Reshaping a nanobody against ribosomal protein bS6

The target was bS6, a protein of the small subunit of the bacterial ribosome. Its site comprised a face of beta strands and an adjoining loop. All structures and outcomes here were computational predictions, untested by experiment.

Target sequence: METRKYEITYIIRPDIEESAKSELVDRFDKILADNGATIADSKDWSTRRFAYPIAKYTEGTYHVVNLTTDSDQALNEFDRLAKFSDDILRHMIVKLDA

Starting nanobody: QVQLVESGGGLVQAGGSLRLSCAASGYTSSIYDMGWYRQAPGKERELVAGIVLSDGETYYADSVKGRFTISRDNAKNTVYLQMNSLKPEDTAVYYCAAAEFIGLPPDYWGQGTQVTVSS

Residues were numbered sequentially along each chain, without an antibody scheme. The binder's CDR3 lay against the target's strands and loop, while CDR1 and CDR2 reached the target's Y52 and the stretch from R90 to V94. Each mutant was built on and compared with the reference, meaning the best design so far, initially the starting nanobody.

The F101H and L104W variant of the binder lost much of its predicted affinity. In CDR3, F101 had packed against the target's T9, Y62 and M92, whereas histidine only grazed M92. Tryptophan kept the leucine's contacts with the target's R48 and Y62 but lost W45. Either loss of packing could have mattered.

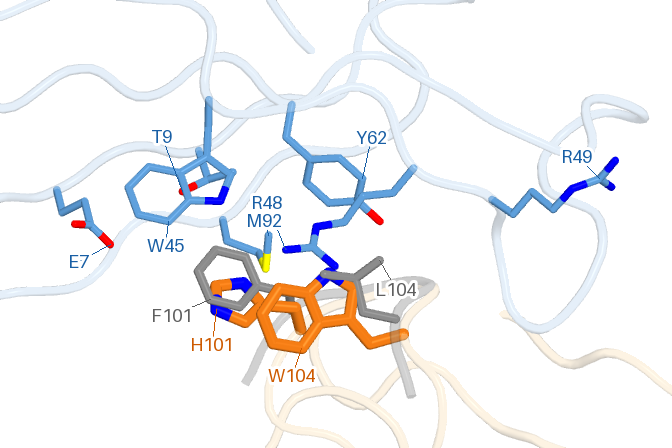
F101H and L104W near the target's T9, W45, Y62 and M92, with old side chains gray, new ones orange and target residues blue. These views use one predicted model apiece and draw its polar contacts as dashes; the text goes by what most predictions agree on, which may be fewer bonds.

Relative to the reference, G103L with L104G probably bound far worse. The backbone of G103 had formed hydrogen bonds with the target's A51 and Y52. The pair added bulk there while stripping away the neighboring leucine's packing, and no reliable pose emerged.

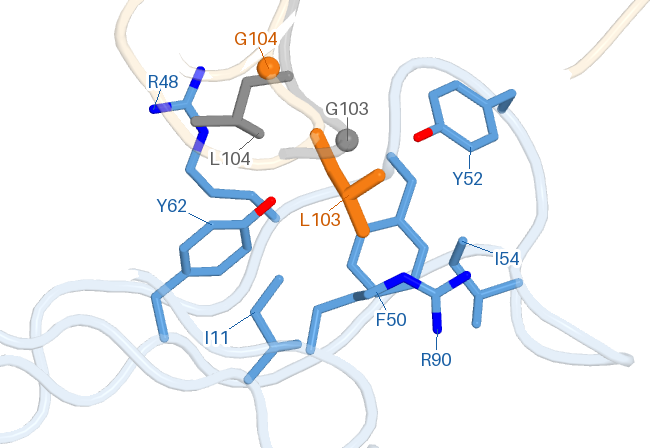
G103L and L104G beside the target's R48, Y52 and Y62.

Engineered into the reference, D33S was predicted to loosen binding greatly. This CDR1 aspartate had rested against the target's Y52 and formed a hydrogen bond with it. The mutant could not be placed with confidence, suggesting that the shorter, neutral serine was a poor substitute for the carboxylate.

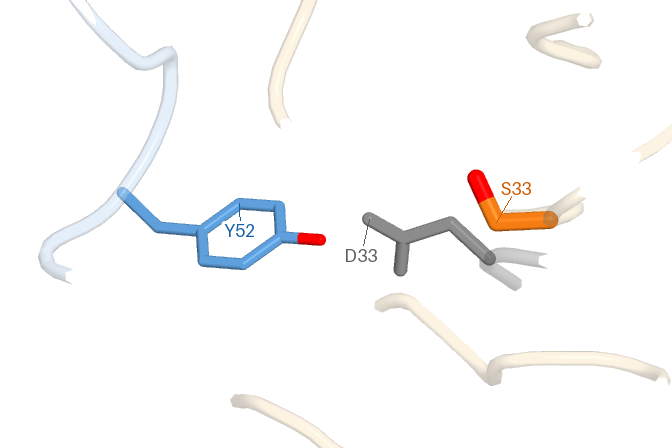
D33S beside the target's Y52.

What D33M with Y59E produced was much weaker modeled binding. Methionine still touched the target's Y52 but lacked the hydrogen bond. In CDR2, glutamate traded the tyrosine's packing on Y52 for a salt bridge to the target's R90. The binder's G103 also lost its bond to Y52, and its Y32 lost the target's I93 and V94. The new charge pair apparently could not compensate.

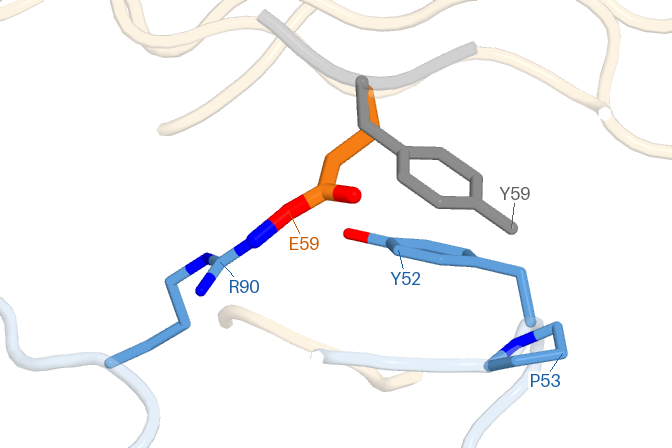
Y59E near the target's Y52, P53 and R90, with the old binder laid onto the new pose.

When Y32R and S54R were modeled together, the complex was severely destabilized. In CDR1, Y32 had covered the target's M92 and V94 and bonded to the I93 backbone, while S54 in CDR2 had only brushed the target's H91. No convincing pose remained. Two long, positive side chains may have suited this partly hydrophobic stretch poorly.

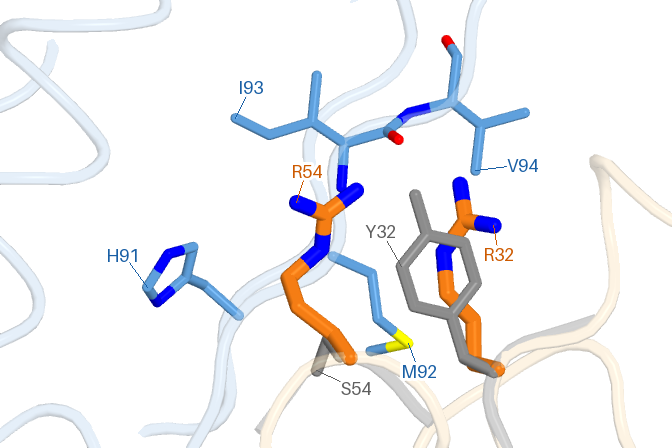
Y32R and S54R near the target's H91, M92 and V94, with the variant laid onto the earlier design's pose.

The Y32I and I102E variant suffered a large drop in predicted affinity. I102, in CDR3, had packed against the target's R90 and M92, with a backbone hydrogen bond to Y62. Putting a charge there could have been costly, as could removing the ring at 32, but the uncertain pose left this unresolved.

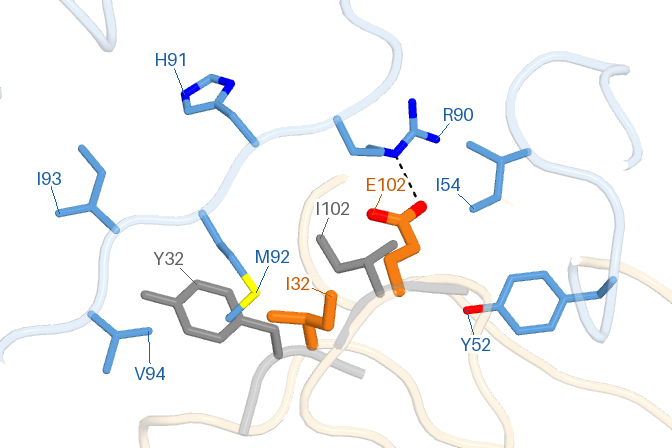
Y32I and I102E near the target's R90, M92 and V94.

Compared with the reference, I102V probably bound far less well. Valine, one carbon smaller, kept the isoleucine's partners and even touched the target's I11. However, the binder's Y32 lost the target's I93 and V94, and its D33 stopped packing on Y52. A small change in CDR3 may thus have shifted how CDR1 sat.

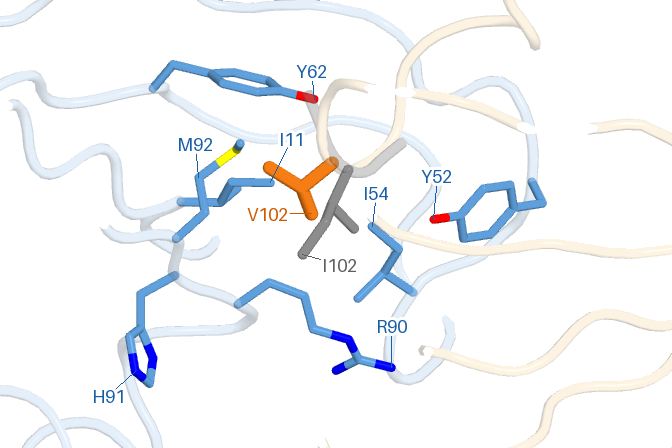
I102V among the target's I11, Y62, R90 and M92.

Introduced into the reference, I102Y sharply loosened predicted binding. No dependable pose was found with a ring where isoleucine had met the target's R90 and M92. Taken with the valine result, this suggested a space closely matched to isoleucine.

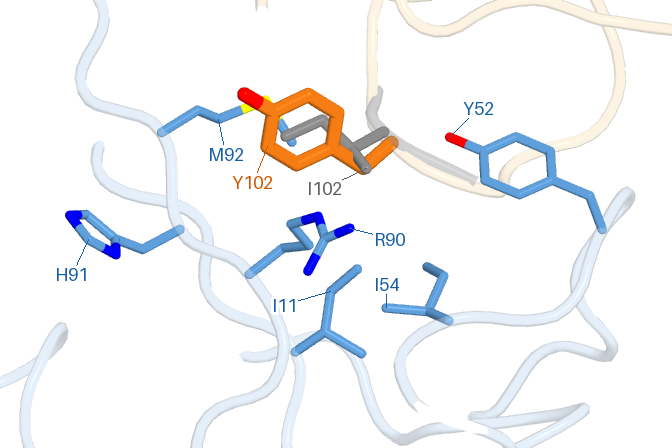
I102Y near the target's I11, R90 and M92.

Y32M with G103W produced far weaker computed binding, and the mutant had no trustworthy placement. Methionine removed the ring over the target's M92 and V94, while tryptophan added bulk where the glycine backbone had met the target's loop. Their effects could not be separated.

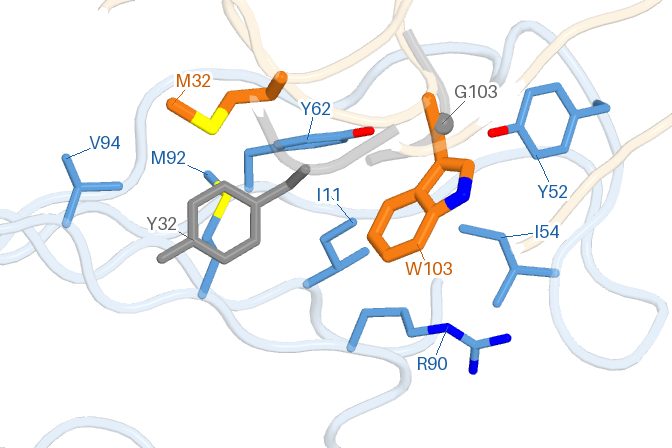
Y32M and G103W near the target's Y52, M92 and V94.

When L104I was modeled, the complex was strongly destabilized. Isoleucine retained the target's R48 and Y62 but lost W45, which the binder's F101 now touched instead. The two isomers are similarly hydrophobic, so leucine's branching farther from the backbone seemed to matter.

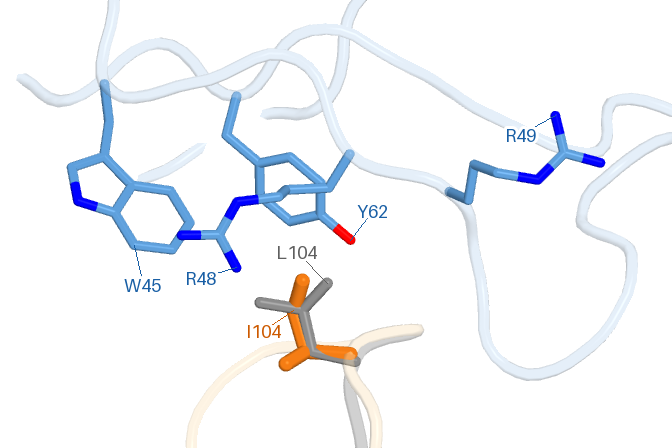
L104I beside the target's W45, R48 and Y62.

The Y32S and F101Y variant roughly kept its predicted affinity, and was not carried forward. Serine held on to the target's M92 but lost V94 and the bond to I93. Tyrosine at 101 kept the target's T9 and M92, gave up Y62, and gained a hydrogen bond to E7. A loss and a gain may have canceled.

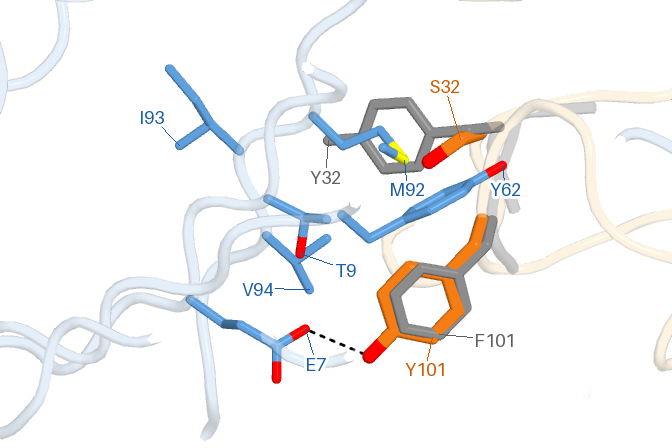
Y32S and F101Y near the target's E7, T9, M92 and V94.

Relative to the reference, L104W alone probably bound far worse, and its pose was unreliable. The larger ring presumably did not fit where leucine had nestled against the target's W45, R48 and Y62. This mutation could therefore have sufficed for the earlier loss alongside F101H.

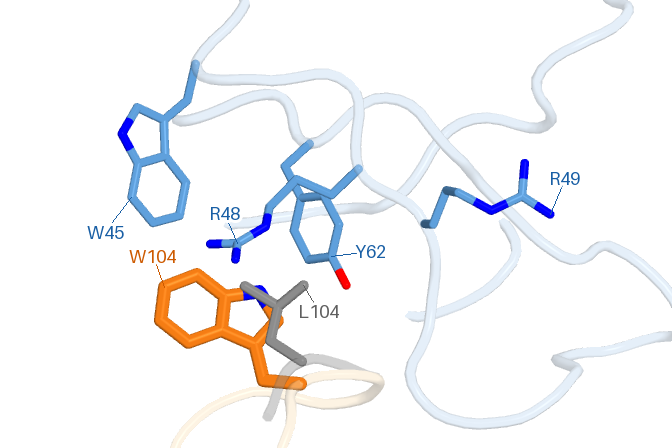
L104W beside the target's W45, R48 and Y62.

Engineered into the reference on its own, F101Y tightened predicted binding. The ring still lay on the target's T9 and M92, and its added hydroxyl bonded to the E7 carboxylate. That bond apparently outweighed losing its Y62 contact and the binder's Y32 contact with V94. The result also implied that Y32S had offset this benefit earlier. This mutant became the reference.

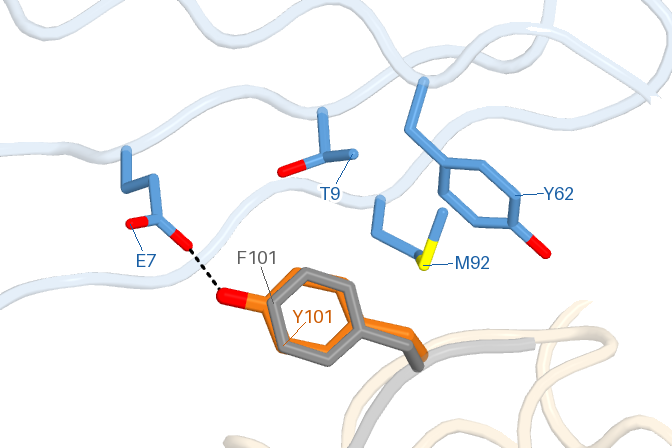
F101Y beside the target's E7, T9, Y62 and M92.

What Y32F with A99G produced was tighter modeled binding. Phenylalanine gave up the hydrogen bond to the target's I93 but covered both M92 and V94. Position 99, in CDR3, had no lasting target contact before or after. The binder's framework L47, Y59 and I102 gained packing on the target's Y52, P53 and I11, respectively, while D33 lost its packing on Y52. Neither mutation could be credited alone, and both joined F101Y in the reference.

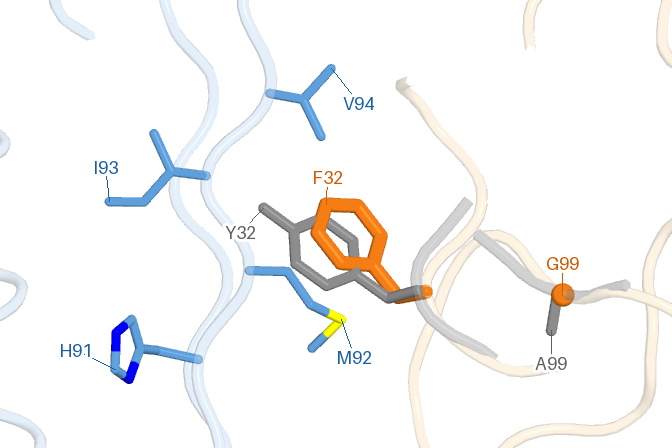
Y32F and A99G, with the target's H91, M92, I93 and V94.

When V52I and P105E were modeled together, the complex was stabilized. The binder's V52, in CDR2, had touched the target's Y52, and the longer isoleucine reached R90 too. The binder's D33 also regained its packing on Y52. In CDR3, P105 had only skimmed the target's R48, and glutamate found no stable partner. Fuller packing was a plausible explanation, though P105E could have helped indirectly. Both mutations were carried forward.

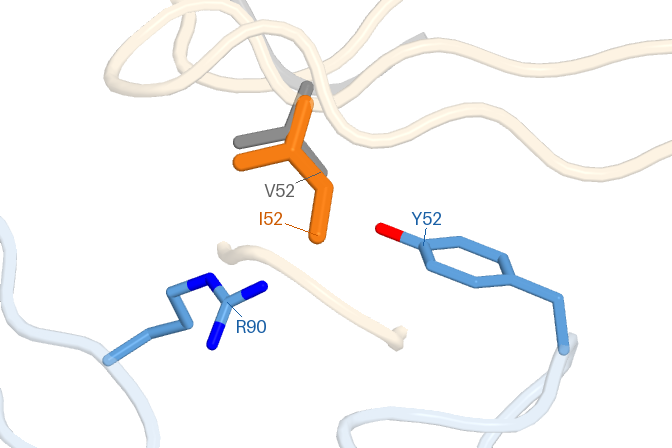
V52I beside the target's Y52 and R90.

The D33S and Y59L variant lost a great deal of predicted affinity. Serine no longer held the target's Y52, and leucine kept Y52 but lost P53. The binder's I52 also slipped off Y52, and its Y101 lost the bond to the target's E7. This agreed with the earlier D33S result, without revealing the share of Y59L.

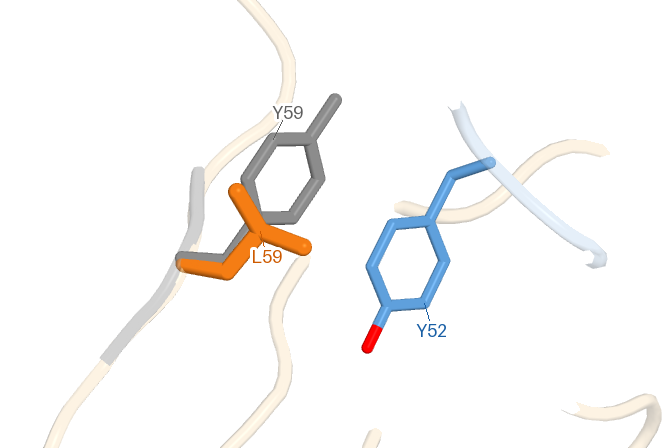
Y59L beside the target's Y52, with the old binder laid onto the new pose.

Against the reference, G103F probably bound far worse. The new ring touched the target's I11, F50, Y52, I54 and R90, and the backbone bond to A51 survived. Yet the bond to Y52 vanished, the binder's D33 and I52 stopped packing on that tyrosine, and its Y101 lost contact with the target's W45. As the leucine and tryptophan mutants had hinted, bulk here seemed to disturb the surrounding fit.

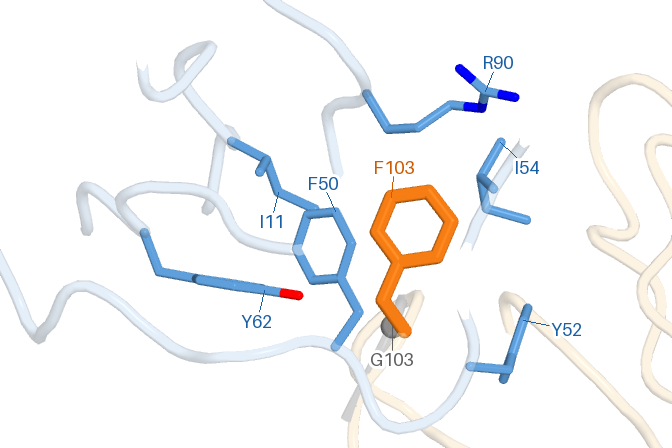
G103F among the target's I11, F50, Y52, I54 and R90.

The best design overall carried Y32F, V52I, A99G, F101Y and P105E. It was predicted to bind far better than the starting nanobody, with a confidently modeled interface.

Final nanobody: QVQLVESGGGLVQAGGSLRLSCAASGYTSSIFDMGWYRQAPGKERELVAGIILSDGETYYADSVKGRFTISRDNAKNTVYLQMNSLKPEDTAVYYCAAGEYIGLEPDYWGQGTQVTVSS

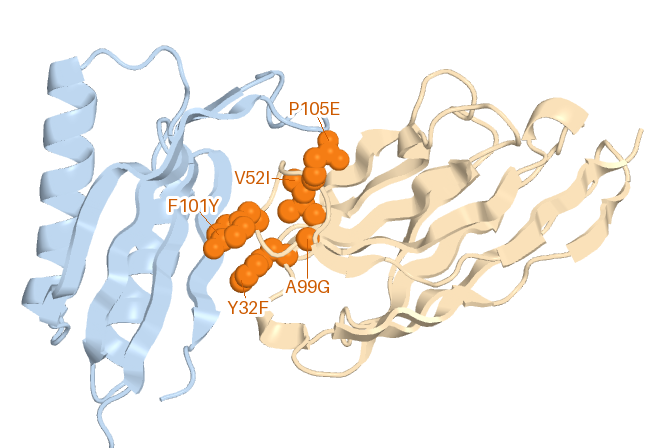
The final complex, with the target pale blue, the binder pale orange and side chains that differ from the start as orange spheres.

On the target's strands, the predictions favored a closely fitted CDR3. That meant tyrosine at 101 bonding to E7, isoleucine at 102 against I11, R90 and M92, and leucine at 104 against W45, R48 and Y62. Between them, glycine at 103 let the backbone bond to the target's loop. The binder's position 32 did well with an aromatic ring over M92 and V94, and needed no hydroxyl in the best design.

The target's Y52 was the other focus, with a hydrogen bond from the binder's D33 and packing from its L47, I52 and Y59. The binder's D55 and E57 formed salt bridges with the target's R90, and its Y27 bonded to the K95 backbone, though these three were never varied. The predictions argued against replacing D33, adding bulk at 103, or making even conservative swaps at 102 and 104. New contacts tended not to pay when they came at the expense of those around the target's Y52.